# Side-chain replacements in a minibinder against a Streptomyces peptidoglycan-binding domain-containing protein

A protein surface that mixes aromatic and polar groups poses a double problem: a binder must cover the rings closely while supplying partners for the polar atoms it shields from water. Here that surface belongs to a peptidoglycan-binding domain-containing protein from Streptomyces. All structures, and all judgments of whether a change helps binding, are computed rather than measured.

Target sequence: MTRARLAAAGMGAAVVATLTVSASPASASASWGYVRGVGAEFRNDWAAEGTVSASSYARSNVACFWQYILWAEGADELGAGSDTGVYDKSDIDGIFGANTTHATKNLQARWGLDDDGLVGPNTFSKADDNLVLYSGNTSNVNSEVIFHYEGDAHSFYVRRAPTSGNYGWYEGQTLYHASYNTRTCS

Starting 94-residue minibinder: EEELIARINARLGDRAATVRVIGFDLEEHEGVTFLRARVVKSDGSEESKVSPAVVLPDPEVSEDFGSSLAELIESADDPEAVYDRIVAVVVSAL

Backbone model:
Amino acid sequence: MTRARLAAAGMGAAVVATLTVSASPASASASWGYVRGVGAEFRNDWAAEGTVSASSYARSNVACFWQYILWAEGADELGAGSDTGVYDKSDIDGIFGANTTHATKNLQARWGLDDDGLVGPNTFSKADDNLVLYSGNTSNVNSEVIFHYEGDAHSFYVRRAPTSGNYGWYEGQTLYHASYNTRTCS
Amino acid sequence: EEELIARINARLGDRAATVRVIGFDLEEHEGVTFLRARVVKSDGSEESKVSPAVVLPDPEVSEDFGSSLAELIESADDPEAVYDRIVAVVVSAL
């Protein structure tokens, strides 16, 4: 019996994402505990992710992973009490606060999405379009796959673990795992 | 380097008939160090197998790295695990 915030594991991950909305992340990946995918079509790997926001998974490595994406995209954080405009490395702390919410809304607007400040499957699915294969075999679930995330301002390396499909990213020589349930970044 | 190549190819065992290592390089991109294993396949084609070198000692600490990859591996906490990972990188797409 799974006791995540939802009953249904398995089959309808995409379906769950469309309706119950959820304050509860209905997602297979959030129940799994990591950003995760195993698809040969890697620019769809994040379609089953949970919702990350100031009110869900707000202190987590998934929040930190999203902050890296905000930094890579040069997202505008103006209007959240920031004295500048552009999300930078000093904003990355794994805590989804007001600056992260504002930058998320602005990136969502840039991408033509609803700019609600909630990083759910639609927002993650837009972000995974920016993965570029660097090494590995995406058709083999047992292959380590390294991607280059190519944002409008910066790039960074992303890892999909063999077998599990758990996503992580690199800061220098350090690999961080994109966990919903722990926070080790910063 | 020649002795390191021989040690890795010996660890391939029967797979050495399918793929064989002919060289290694370390490459840094955006602060991440990658191990590039250059291989030749049984049809004569060559390719590179690339993986982050996270399990190796930090190459920026060793000024002699390019001439001493085998020494870098042997200075690791568990050199056998590093060899096993290199073999896994080499065979990962077979």

The starting design has no reliably predicted position on the target. Replacements always refer to the binder.

## 1. V54I and R85L

The predicted interface with V54I and R85L is likely worse than that of the starting design. Both replacements add hydrophobic character at helical positions, but neither design docks convincingly, so no contact explains the difference.

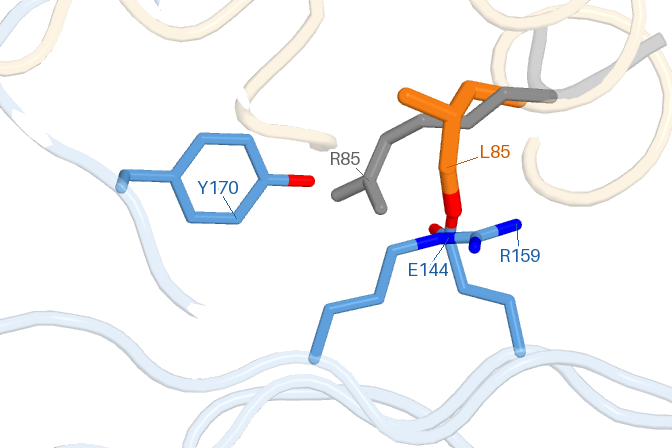
R85L is shown near target E144, R159 and Y170, with the old side chain gray, the new one orange and target residues blue. Here and below, any dashes link polar atoms that lie close in one sampled model; the text goes by what most predictions agree on, which may be fewer bonds.

## 2. E30H and V50S

The predicted effect of E30H with V50S on binding is negative. A loop loses an acid and a strand gains a small hydroxyl side chain, while the binder's placement stays uncertain.

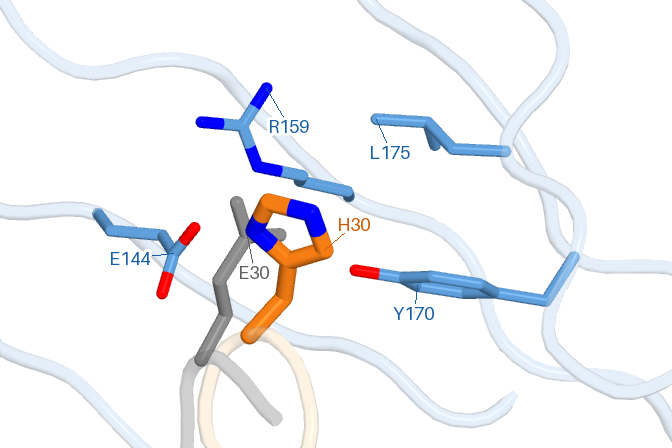
E30H is shown with target E144, R159, Y170 and L175.

## 3. E30D and V50A

The computed verdict on E30D with V50A is a loss. Both side chains shrink, with the charge at position 30 preserved, and again there is no dependable complex to interpret.

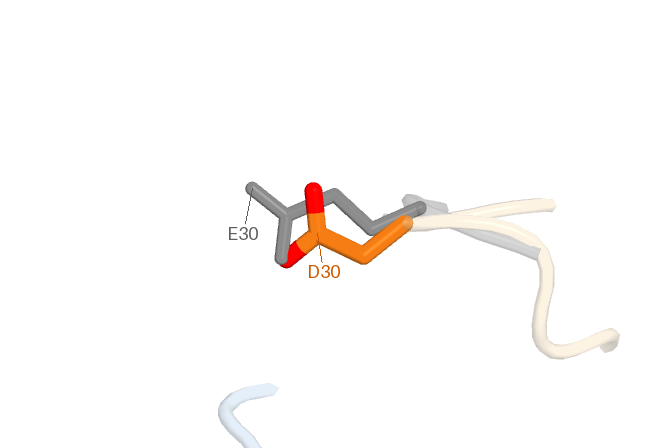
E30D is shown, with no target residue near enough to draw.

## 4. E30D and F34N

E30D with F34N gives a poorer predicted interface than the starting design. The shorter acid now accompanies a polar amide in place of a strand's aromatic ring, and docking remains unresolved.

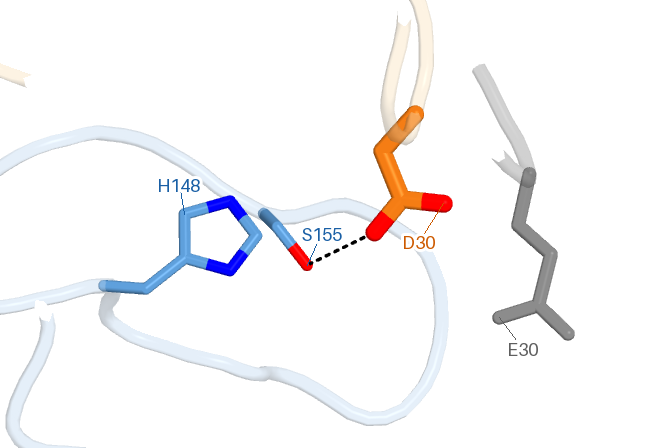
E30D is shown with target H148 and S155.

## 5. E30R and G31P

The expected effect of E30R with G31P on binding is unfavorable. The pair reverses a charge and stiffens the loop without yielding a credible complex. The starting design therefore remains the best design so far.

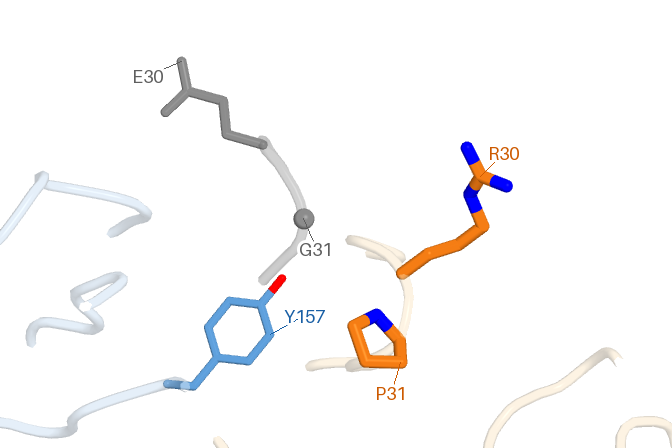
E30R and G31P are shown with target Y157.

## 6. K49Y and V50H

The binding prediction for K49Y with V50H is a gain, and a defined complex appears. Binder H50, in the third strand, packs against target Y134 and makes a backbone hydrogen bond to target S135, whereas Y49 only grazes S135. The histidine ring plausibly suits the flat tyrosine better than valine does, although this pair does not isolate its contribution. Both replacements are carried forward.

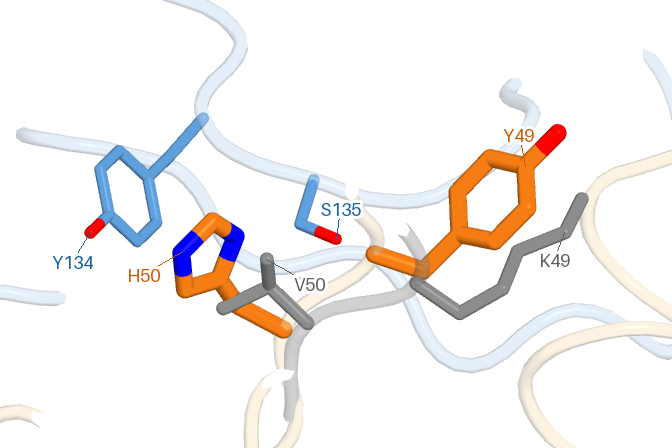
V50H and K49Y are shown with target Y134 and S135.

## 7. H29Y and H50D

The predicted interface with H29Y and H50D is far worse than that of the best design so far. Binder H29, in the first strand, hydrogen-bonds to target Y134 and packs against Y157, while H50 also lies against Y134. With a larger ring at 29 and a small acid at 50, the binder has no reliable placement. Disturbing two partners of the same tyrosine may be responsible.

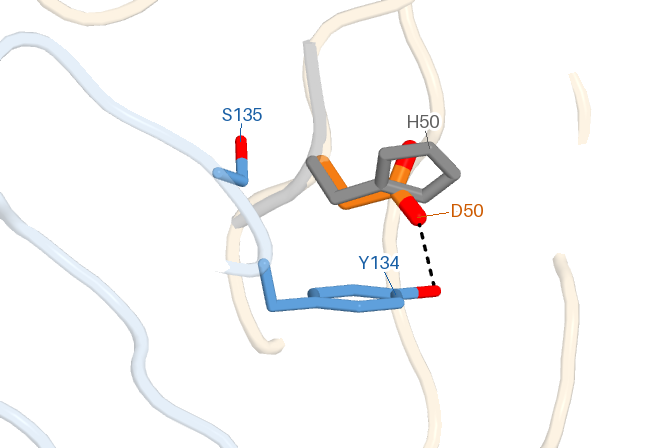
H50D is shown with target Y134 and S135.

## 8. T33K and L56E

The modelled effect of T33K with L56E on binding is negative. Binder T33, in the second strand, hydrogen-bonds to target Q173, but lysine merely rests against it. Helical position 56 trades a faint contact with target L175 for one with T174. The missing hydrogen bond is the likelier cause, since a short hydroxyl side chain can hold an amide with little loss of flexibility.

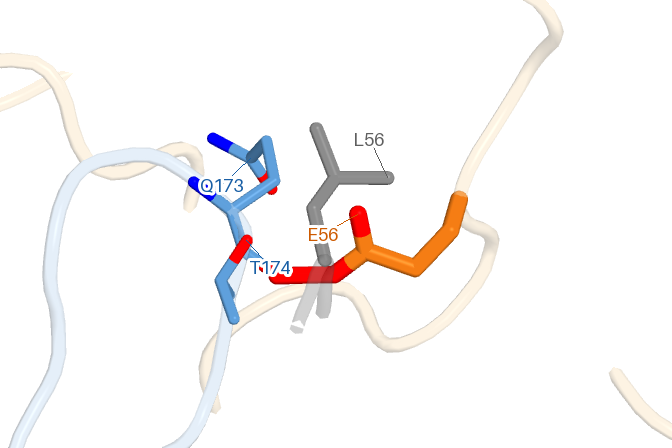
L56E is shown with target Q173 and T174.

## 9. E30D and F34W

The computed verdict on E30D with F34W is a large loss. Binder E30 hydrogen-bonds to target H148 and packs against H148 and Y157, while F34 contacts both Y134 and Y157. The variant no longer docks convincingly. Aspartate may fall short of the histidine, tryptophan may crowd the tyrosines, or both.

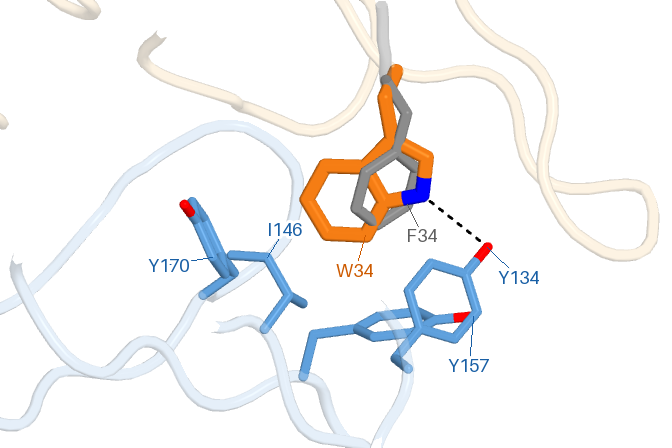
F34W is shown with target Y134, I146, Y157 and Y170.

## 10. Y49L and L94V

Y49L with L94V gives a far better predicted interface than the best design so far. Leucine 49 brushes target S135 just as tyrosine does, and shortening the binder's last residue removes a marginal contact with target N137. Elsewhere, binder T33 gains a backbone hydrogen bond to target Q173. The local contacts do not explain so large a gain, which may reflect better seating of the whole binder. Both replacements are kept.

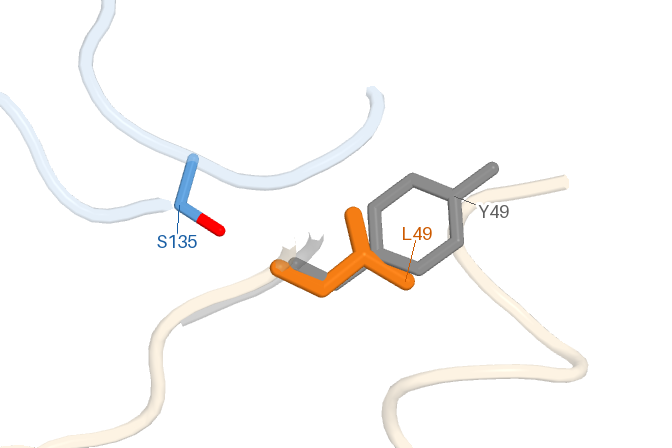
Y49L is shown with target S135.

## 11. F34V and H50V

The expected effect of F34V with H50V on binding is strongly negative. Two rings that pack against target Y134 are removed, one of which, F34, also contacts Y157, and no dependable complex remains. Valines suit strands but probably cover too little of these tyrosines.

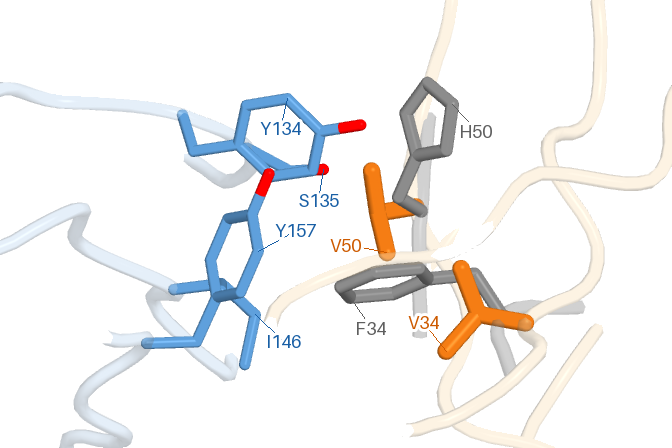
H50V and F34V are shown with target Y134, S135, I146 and Y157.

## 12. G31L and L56V

The binding prediction for G31L with L56V is a large loss, and the placement becomes uncertain. Binder G31 makes a backbone hydrogen bond to target Q173, whereas L56 only skims L175 and H177. Glycine probably allows a close approach or a loop shape that leucine cannot, though L56V may also contribute.

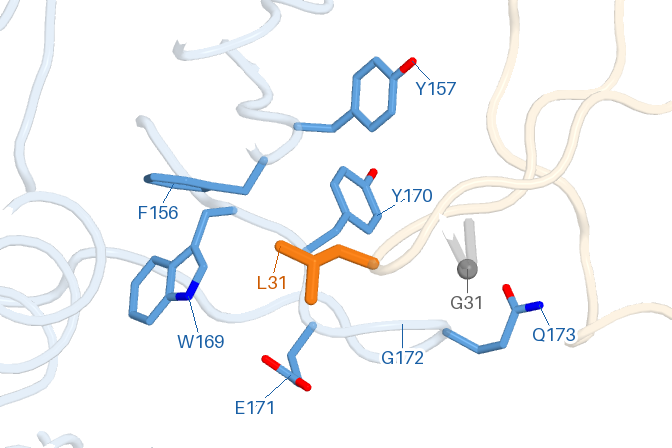
G31L is shown with target residues including Y157, Y170, G172 and Q173.

## 13. E30R and E63M

The predicted interface with E30R and E63M is far worse than that of the best design so far, with no trustworthy docking. Binder E63, in a loop, hardly reaches target Q173, so suspicion falls on position 30. Arginine is longer than glutamate and oppositely charged, and cannot accept a hydrogen bond from target H148 as a carboxylate can.

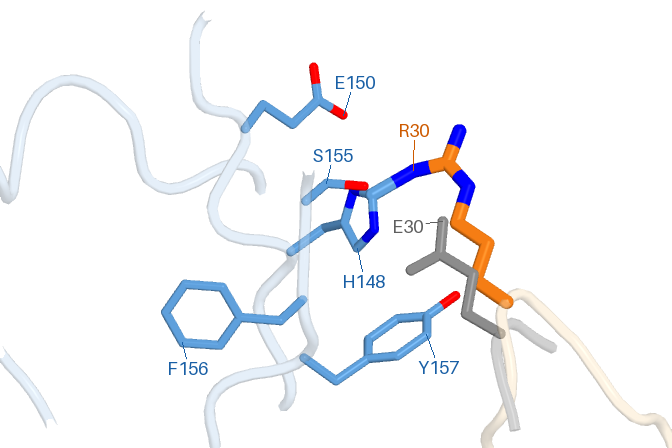
E30R is shown with target H148, E150, S155, F156 and Y157.

## 14. V55T and P57M

The modelled effect of V55T with P57M on binding is positive. Helical V55 makes only glancing contacts with target R159, Y170, L175 and H177. Threonine, similar in shape but bearing a hydroxyl, packs against R159 and hydrogen-bonds to Y170. Methionine 57 gives up proline's packing on L175 and finds no stable partner.

Binder E30 also gains packing and a hydrogen bond with target S155, while H29 loses its hydrogen bond to Y134. The new polar contacts plausibly outweigh the losses, but neither replacement is tested alone. Both are carried forward.

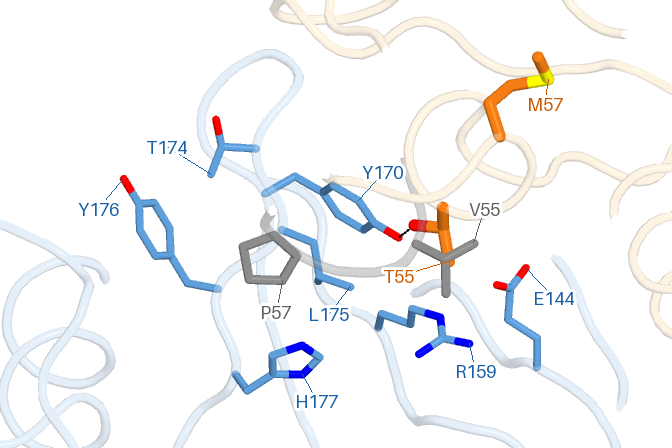
V55T and P57M are shown with target residues including R159, Y170, L175 and H177.

## 15. H50P and V94L

The computed verdict on H50P with V94L is a large loss, with no credible complex. V94 only grazes target N137, and leucine there is compatible with docking in variant 6, so proline is the likelier cause. It removes the imidazole lying against target Y134 and may distort the backbone that bonds to S135.

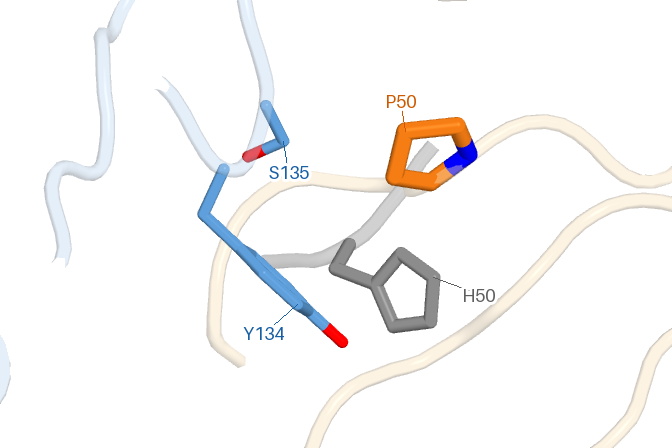
H50P is shown with target Y134 and S135.

## 16. F34V and E63Q

F34V with E63Q gives a far worse predicted interface than the best design so far. Valine 34 keeps phenylalanine's contact with target Y157 but not Y134, while Q63 gains only a faint contact with Q173. The binder shifts: E30 loses its hydrogen bonds to target H148 and S155, and H29 instead packs against H148 and bonds to S155. This suggests that the ring at 34 helps position the neighboring loop.

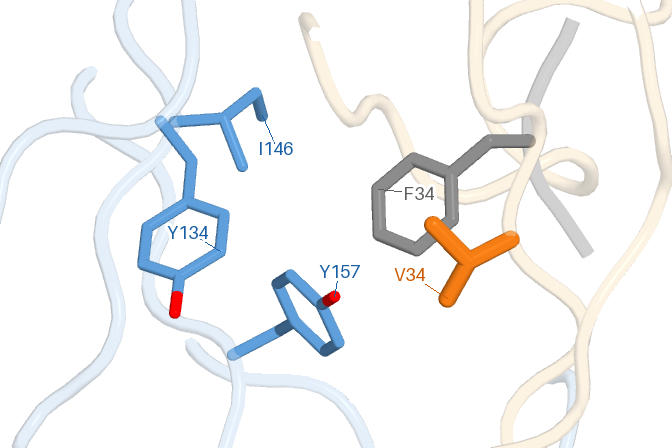
F34V is shown with target Y134, I146 and Y157.

## What the predictions favor

The best design overall is variant 14, which carries K49L, V50H, V55T, P57M and L94V. Its predicted binding is far better than that of the start, and its interface is modelled with confidence.

Final sequence: EEELIARINARLGDRAATVRVIGFDLEEHEGVTFLRARVVKSDGSEESLHSPAVTLMDPEVSEDFGSSLAELIESADDPEAVYDRIVAVVVSAV

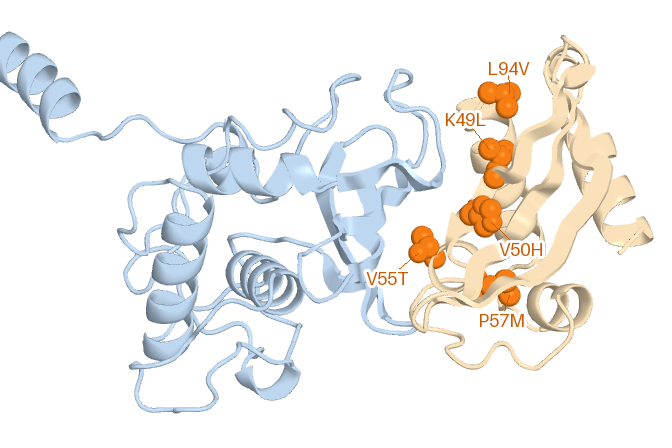
The final complex is shown with the target pale blue, the binder pale orange and side chains that differ from the start as orange spheres.

The predictions favor covering the target's three strand tyrosines. Binder F34 spans Y134 and Y157, with H50 also on Y134 and H29 on Y157. Smaller nonpolar residues fill in around Y170: V32 also reaches Y157, P52 reaches I146, and V54 reaches Q173.

Around this patch, the models favor well-placed polar groups: glutamate at binder position 30 for target H148 and S155, threonine at 33 for Q173, and threonine at 55 for Y170, beside R159. Backbone hydrogen bonds link binder G31 and T33 to Q173, and H50 to S135. Binder S51 bonds to target E144 and S92 to N140, although neither position is varied. Leucine 49 and valine 94 are favored as a pair despite making little contact.

Because every replacement is tested in a pair, the warnings are inferences. The predictions argue against shortening E30 or reversing its charge, replacing G31 with leucine or proline, putting lysine at 33, making F34 smaller or larger, and exchanging H50 for a nonaromatic residue.